Interviewer: The target is a DUF1569 domain-containing protein from Pseudomonadota: MADTPKVQSLDDVLRWLDRLENATQVHSLNAWAISATLAHMAQSVDMSMDGFPQPKSVLFQSTLGSAAFAVFRLRGRMSHGLTEPIPGAPALPQTTNWKPGVAQLRTAVQRFQRHTGTLQPHFAYGALSHADYALAHTLHIANHQDDITVA

The starting binder is a nanobody: EVQLLESGGGLVQPGGSLRLSCAASGFIFIYDLMSWVRQAPGKGPEWVSGILLVLNKTYYADSVKGRFTISRDNSKNTLYLQMNSLRAEDTAVYYCARIDLNPVAGPRVKMYRGQGTLVTVSS

Predicted complex (target, then binder):
């Protein structure tokens, strides 16, 4: 019985990570190991500051990507494949120990929240302001939350 | 279920104009990107233009920007493509399409299209 409230901010994400860190068990309901899911989310957050390895074309970003983000923003939820890695990203860990991934995601989120410099374009959505990126990260993590259970 | 019916294609000289229409029947989601996609002989499909219904925001491929205008009439559930300054390379079957943006970053972009209308640009 783990009915976890869906995160609505990066502060909510940090509170959720506290729950994961203190949990007895954390499981993934999809094909990815829990470590892979957490690392994937951390990669996405870090790459908003460091850059994405294989961005979509500028045309895609300014048309279909921009339209998709506008839809996600209006609906307040993101809906994409839960086992799709970031194009060109490093391999994801395949273990059941969730705690290193929790630490990794926490560090990435905290780094993002304190970041004041230039952000890198999202591989699909293109250039985003810090506020819009915070929303994008929150929606992305919320989408993965649906397949993570906490005991 | 959405049914899409394109019309307005035909033969036109280079530099000429055509207006394509798409009658949509059935339920249309305001979050869809209603689009025109074209396919030239021997080529793959090319997305041309779209309008995001919920924001009434328009998008264009670089190859048509400044020459083509997408619009709609909400009262008639009709999508239009005004094509000006036509060129031989615009020759194609033009399809009205509904594009589901939910899985934009993956291979799950779903496109539902009509039967198409032929545009031929020739001297």

Every structure and binding outcome here is a prediction from a modelled interface, not a measurement.

How does K57Q fare in the binder's CDR2 loop, numbering each chain sequentially?

Designer: K57Q ranks worse than the start. Lys57 has no steady contact with the target, yet with glutamine there the model cannot place the binder reliably. The contacts do not explain why. The start remains the running best.

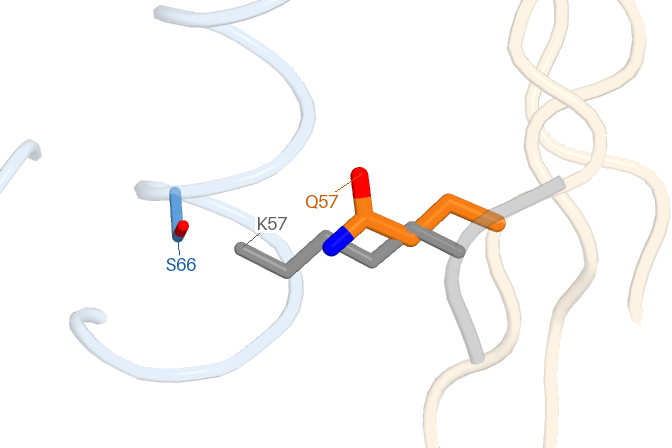
K57Q near target Ser66, with the old side chain gray, the new one orange and target residues blue. Throughout, dashed lines are the polar contacts of just the one model drawn; some don't hold up in repeat predictions, and the text doesn't count them.

Interviewer: What about G106Q with R108H, in CDR3?

Designer: Predicted affinity is about the same, so neither is kept. Gly106 only grazes target Glu84, whereas glutamine packs against it. Meanwhile, histidine gives up the salt bridge between Arg108 and that same glutamate. A gain may offset a loss, or both may matter little.

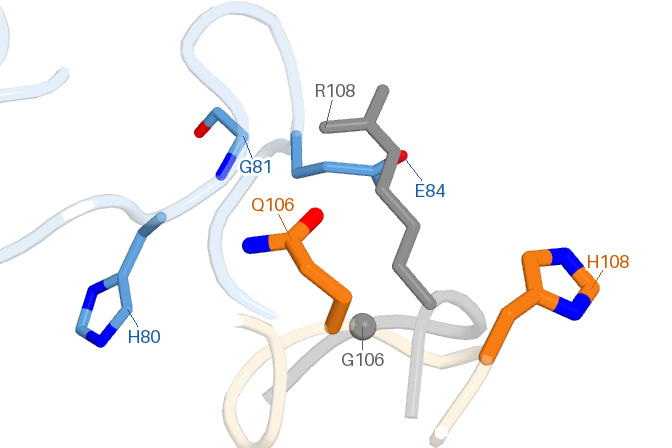
G106Q and R108H with target His80, Gly81 and Glu84.

Interviewer: And G106Y on its own?

Designer: G106Y ranks better and becomes the running best. Where glycine has no side chain to offer, the tyrosine rests against target His80. Binder Leu33 and Val109 also gain contact with target Leu64, so the benefit may come partly from nonpolar packing elsewhere.

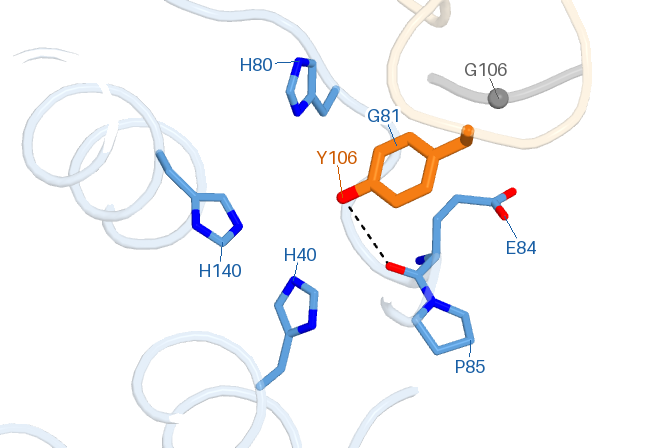
G106Y with target residues including His80, Gly81, Glu84 and Pro85.

Interviewer: What does Y59F do in CDR2?

Designer: Predicted affinity decreases, and Tyr59 stays. Both rings lie against target Thr63 and Ala67, but with phenylalanine, binder Leu33 loses target Leu64, and binder Val109 loses both Phe60 and Leu64. Only a hydroxyl is removed, which suggests that it helps seat the binder in a way that supports those other contacts.

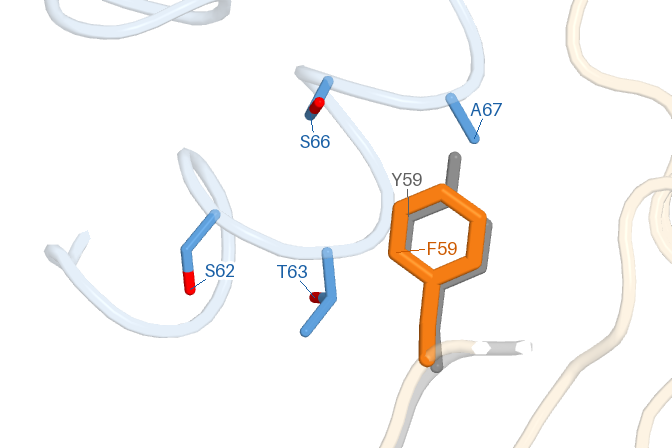
Y59F beside target Ser62, Thr63, Ser66 and Ala67.

Interviewer: How about Y59L at the same position?

Designer: That design is a far poorer predicted binder than the running best. Tyrosine's packing on target Thr63 and Ala67 gives way to a complex the model cannot settle. A flat ring probably covers these small helix residues better than branched leucine does. Taken with Y59F, this suggests that both ring and hydroxyl contribute.

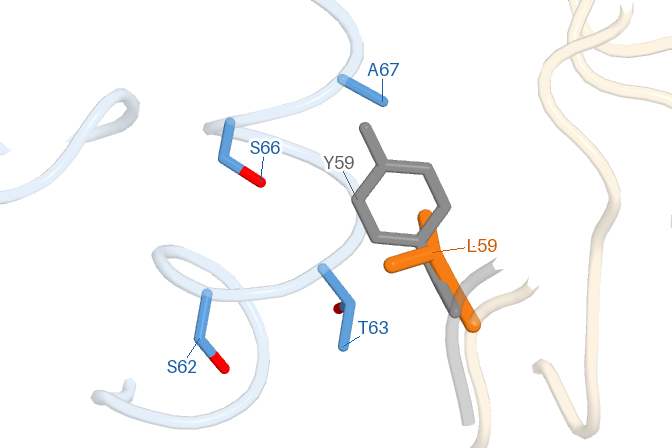
Y59L beside target Ser62, Thr63, Ser66 and Ala67.

Interviewer: What happens with A105L and P107L in CDR3?

Designer: The ranking is essentially unchanged, and the pair is set aside. Ala105 contacts target His80, while Leu105 meets Tyr125 instead. Pro107 skims target Lys56 and Glu84, while Leu107 packs against Lys56. However, binder Val109 loses target Phe60 and Leu64, so the larger side chains may simply trade one patch of contact for another.

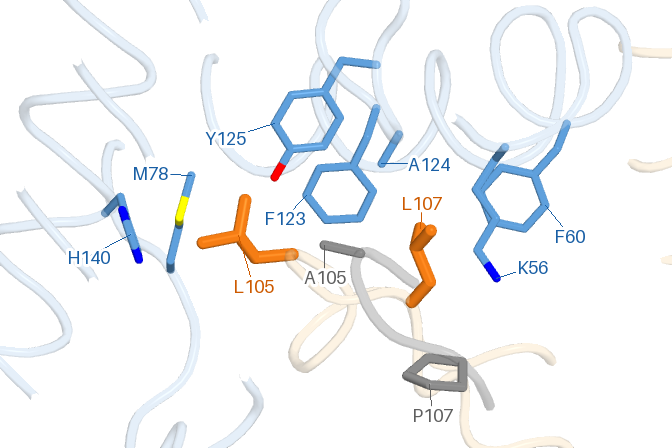
A105L and P107L with target residues including Lys56, Phe60, Phe123 and Tyr125.

Interviewer: And Y31I in CDR1 together with N102V in CDR3?

Designer: By the model, this design is far less likely to bind. In the running best, Tyr31 lies across target Val71, Leu74 and Arg75, and Asn102 lightly touches target Phe72, Arg75 and Ser79. The variant has no dependable bound position. Losing a broad ring that suits both nonpolar side chains and the long arm of arginine is a plausible cause, but the two substitutions cannot be separated here.

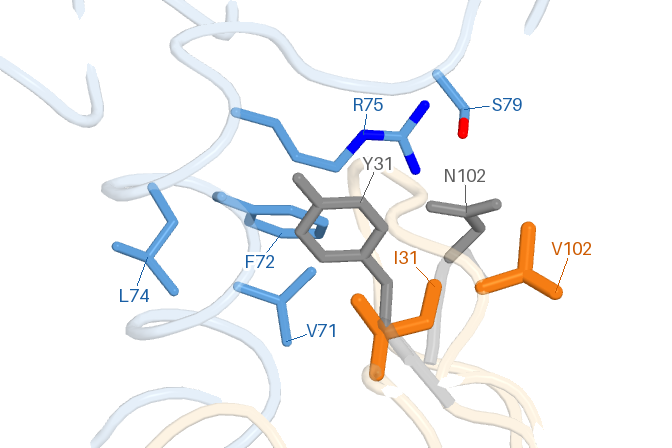
Y31I and N102V with target Val71, Phe72, Leu74, Arg75 and Ser79.

Interviewer: How does K57V combine with Y59F?

Designer: The pair ranks far worse. Beforehand, Lys57 brushes target Ser66 and Tyr59 covers target Thr63 and Ala67; afterwards, the binder's placement is uncertain. Y59F alone costs less, so K57V seems to add harm, at least in this combination.

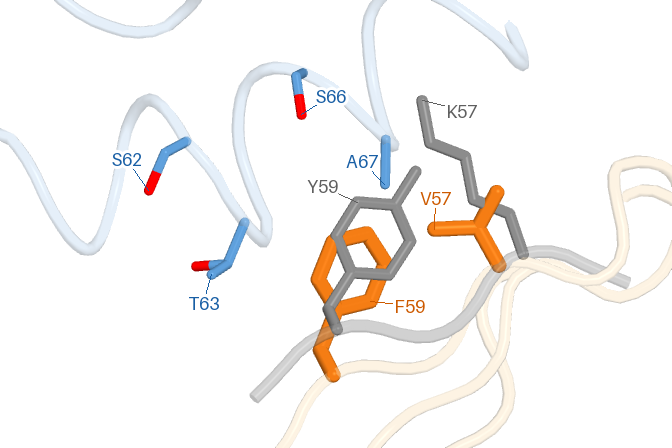
K57V and Y59F near target Ser62, Thr63, Ser66 and Ala67.

Interviewer: What about V104F in CDR3?

Designer: Predicted affinity is far lower. Val104 makes no consistent target contact in the running best, and phenylalanine leaves the model without a convincing complex. The ring may be too bulky for the space or may reshape the loop, though no contact establishes either.

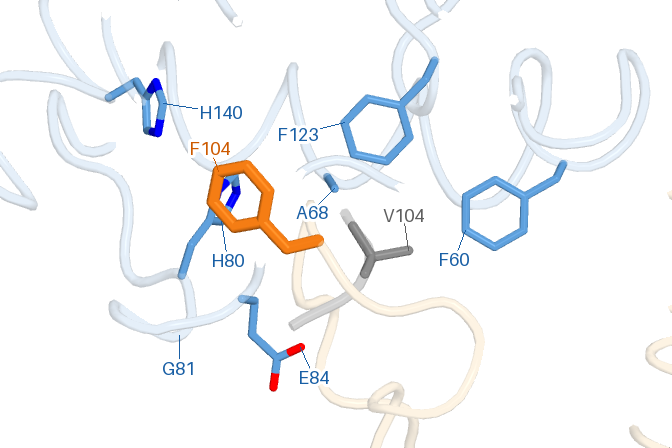
V104F overlaid on the earlier design's pose, with target residues including Phe60, Ala68 and Phe123.

Interviewer: And L55W in CDR2?

Designer: L55W ranks far worse, so leucine stays. Leu55 makes glancing contact with target Ala70 and Leu74, while the tryptophan design cannot be positioned with confidence. Light contact need not mean spare room, and the large indole may crowd the helix.

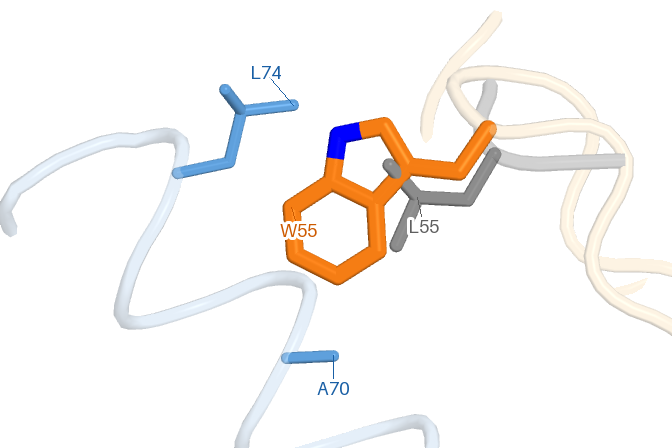
L55W beside target Ala70 and Leu74.

Interviewer: What comes of F29N in CDR1 with P103D in CDR3?

Designer: Predicted affinity increases, and both join G106Y in the running best. Position 29 has no steady target contact before or after. Pro103 grazes target Ser79, and Asp103 holds no lasting contact. The visible gain is at binder Tyr106, which now packs against target Gly81 and hydrogen-bonds to its backbone. Replacing a rigid proline may let CDR3 settle differently, but neither substitution can be credited alone.

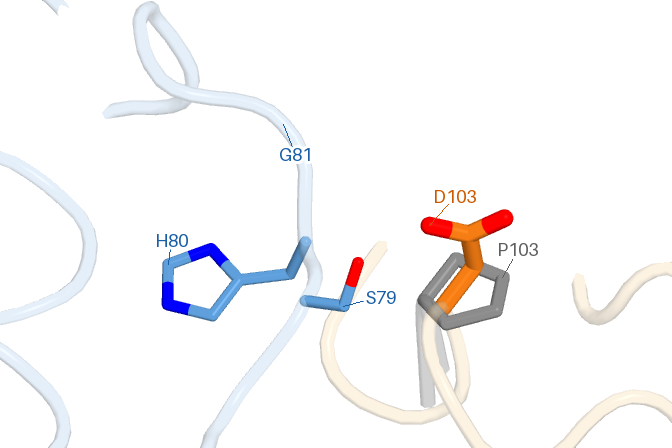
P103D near target Ser79, His80 and Gly81.

Interviewer: How does Y106G fare in that design?

Designer: It ranks better and gives a new running best, with glycine restored. Tyr106 packs against target His80, Gly81 and Glu84, hydrogen-bonds to the Gly81 backbone, and bonds through its own backbone to target Lys56. Glycine keeps only a faint touch on Lys56, but binder Asn102 gains a hydrogen bond to target Arg75. Tyrosine is favored before F29N and P103D and glycine after, so the preference here appears to depend on the rest of the binder, perhaps through loop shape.

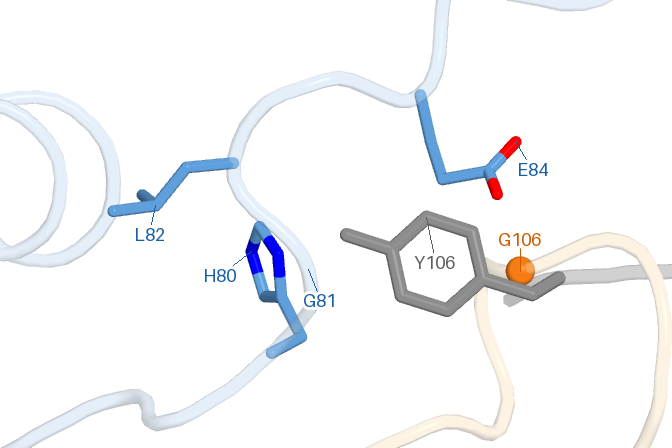
Y106G with target His80, Gly81, Leu82 and Glu84.

Interviewer: What does N102L do?

Designer: It makes a poorer predicted binder. Leucine keeps asparagine's packing against target Ser79, but its side chain cannot hydrogen-bond to Arg75. Binder Val104 also loses target Leu64. A polar side chain probably suits this spot beside an arginine and a serine better.

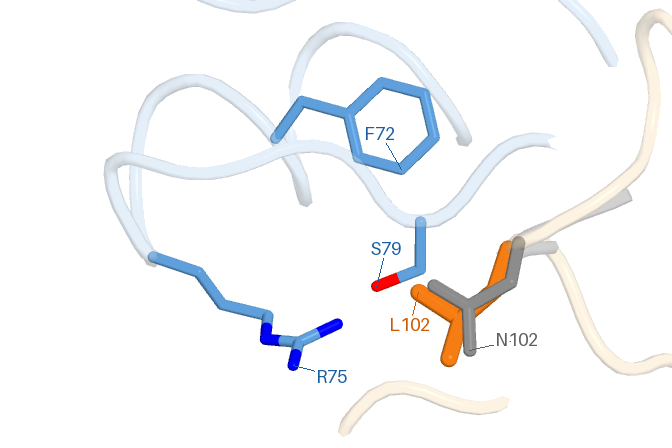
N102L with target Phe72, Arg75 and Ser79.

Interviewer: And N102K with D103N?

Designer: That design ranks about level with the running best and is not kept. Lys102 still meets target Ser79 but lacks the Arg75 bond. Where Asp103 only skims target Ser79, His80 and Gly81, Asn103 hydrogen-bonds to the Gly81 backbone. One bond may compensate for the other, or the Arg75 bond may be dispensable.

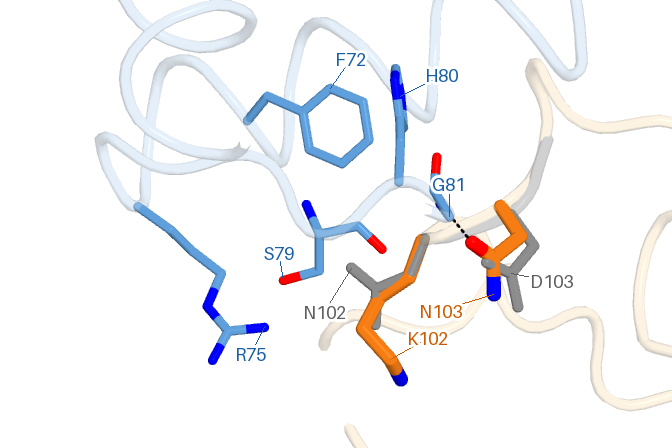
N102K and D103N with target Phe72, Arg75, Ser79, His80 and Gly81.

Interviewer: What about I30E in CDR1?

Designer: Predicted affinity hardly moves, and Ile30 stays. Neither side chain engages the target steadily, which probably explains why a charge can replace a nonpolar group here.

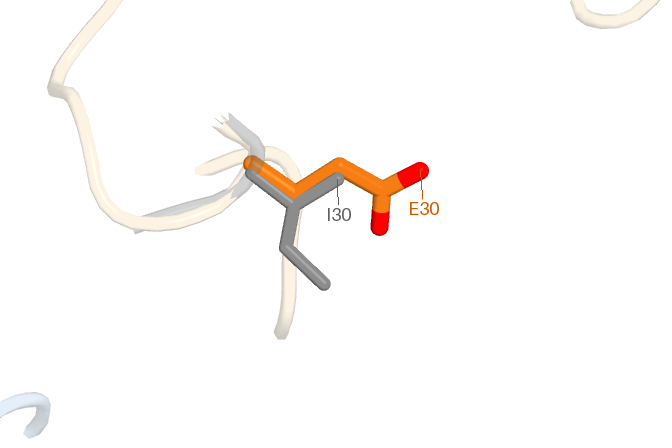
I30E, with no target residue close enough to be drawn.

Interviewer: How does D103N do alone?

Designer: It ranks about the same, so Asp103 remains. Both residues lightly touch target Ser79, His80 and Gly81. Binder Asn102 loses its hydrogen bond to target Arg75 at no clear cost, which suggests that losing this bond is not the whole explanation for N102L.

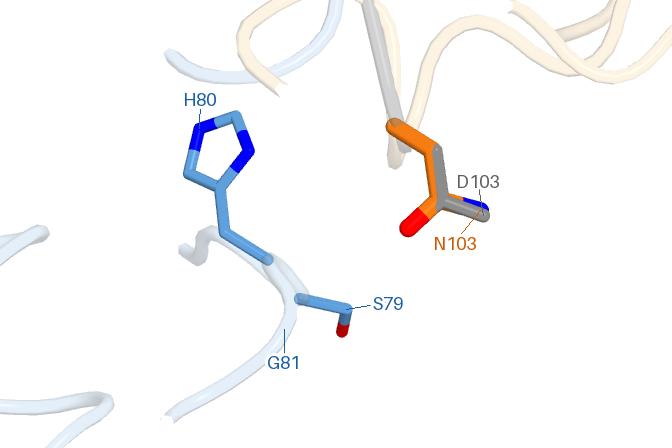
D103N near target Ser79, His80 and Gly81.

Interviewer: Which design ranks best overall?

Designer: The one that follows Y106G. It differs from the start only by F29N and P103D, ranks far better, and has a confidently predicted interface: EVQLLESGGGLVQPGGSLRLSCAASGFINIYDLMSWVRQAPGKGPEWVSGILLVLNKTYYADSVKGRFTISRDNSKNTLYLQMNSLRAEDTAVYYCARIDLNDVAGPRVKMYRGQGTLVTVSS

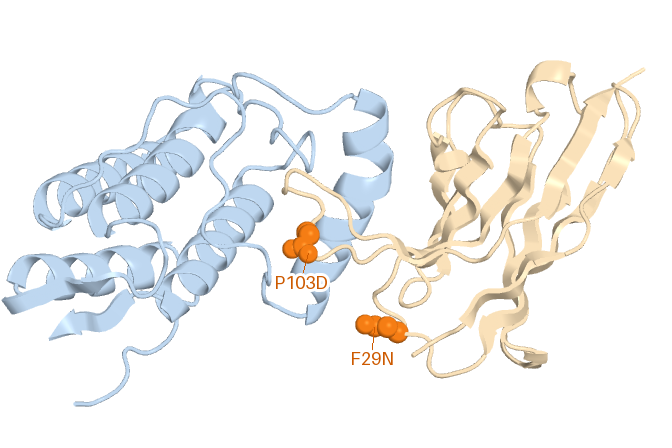
The whole final complex, with the target pale blue, the binder pale orange and side chains that differ from the start as orange spheres.

Interviewer: What does this target want from a binder?

Designer: The predictions favor aromatic and aliphatic cover for the target's helical surface from Phe60 to Arg75. At one end, binder Leu33, Trp47, Val104 and Val109 gather around target Leu64, with both valines also reaching Phe60. In the middle, binder Tyr59, Leu52 and Leu101 share target Ala67. At the other end, binder Tyr31 covers target Val71 and Arg75, while binder Val54 and Leu55 meet Leu74.

Along the target's loops, binder Asn102 meets Ser79, Ala105 meets Phe123 and Pro107 meets Glu84. The model appears to prefer a polar residue at binder position 102, and it favors Asn29 and Asp103 as a pair, with glycine over tyrosine at 106 once they are present. It tolerates glutamate at 30 and asparagine at 103.

The predictions also favor keeping the binder's Tyr59 and Lys57, and avoiding large rings at 55 and 104, leucine at 102, and Y31I combined with N102V. Added contact at one residue does not reliably raise predicted affinity, so each substitution is best judged across the whole interface.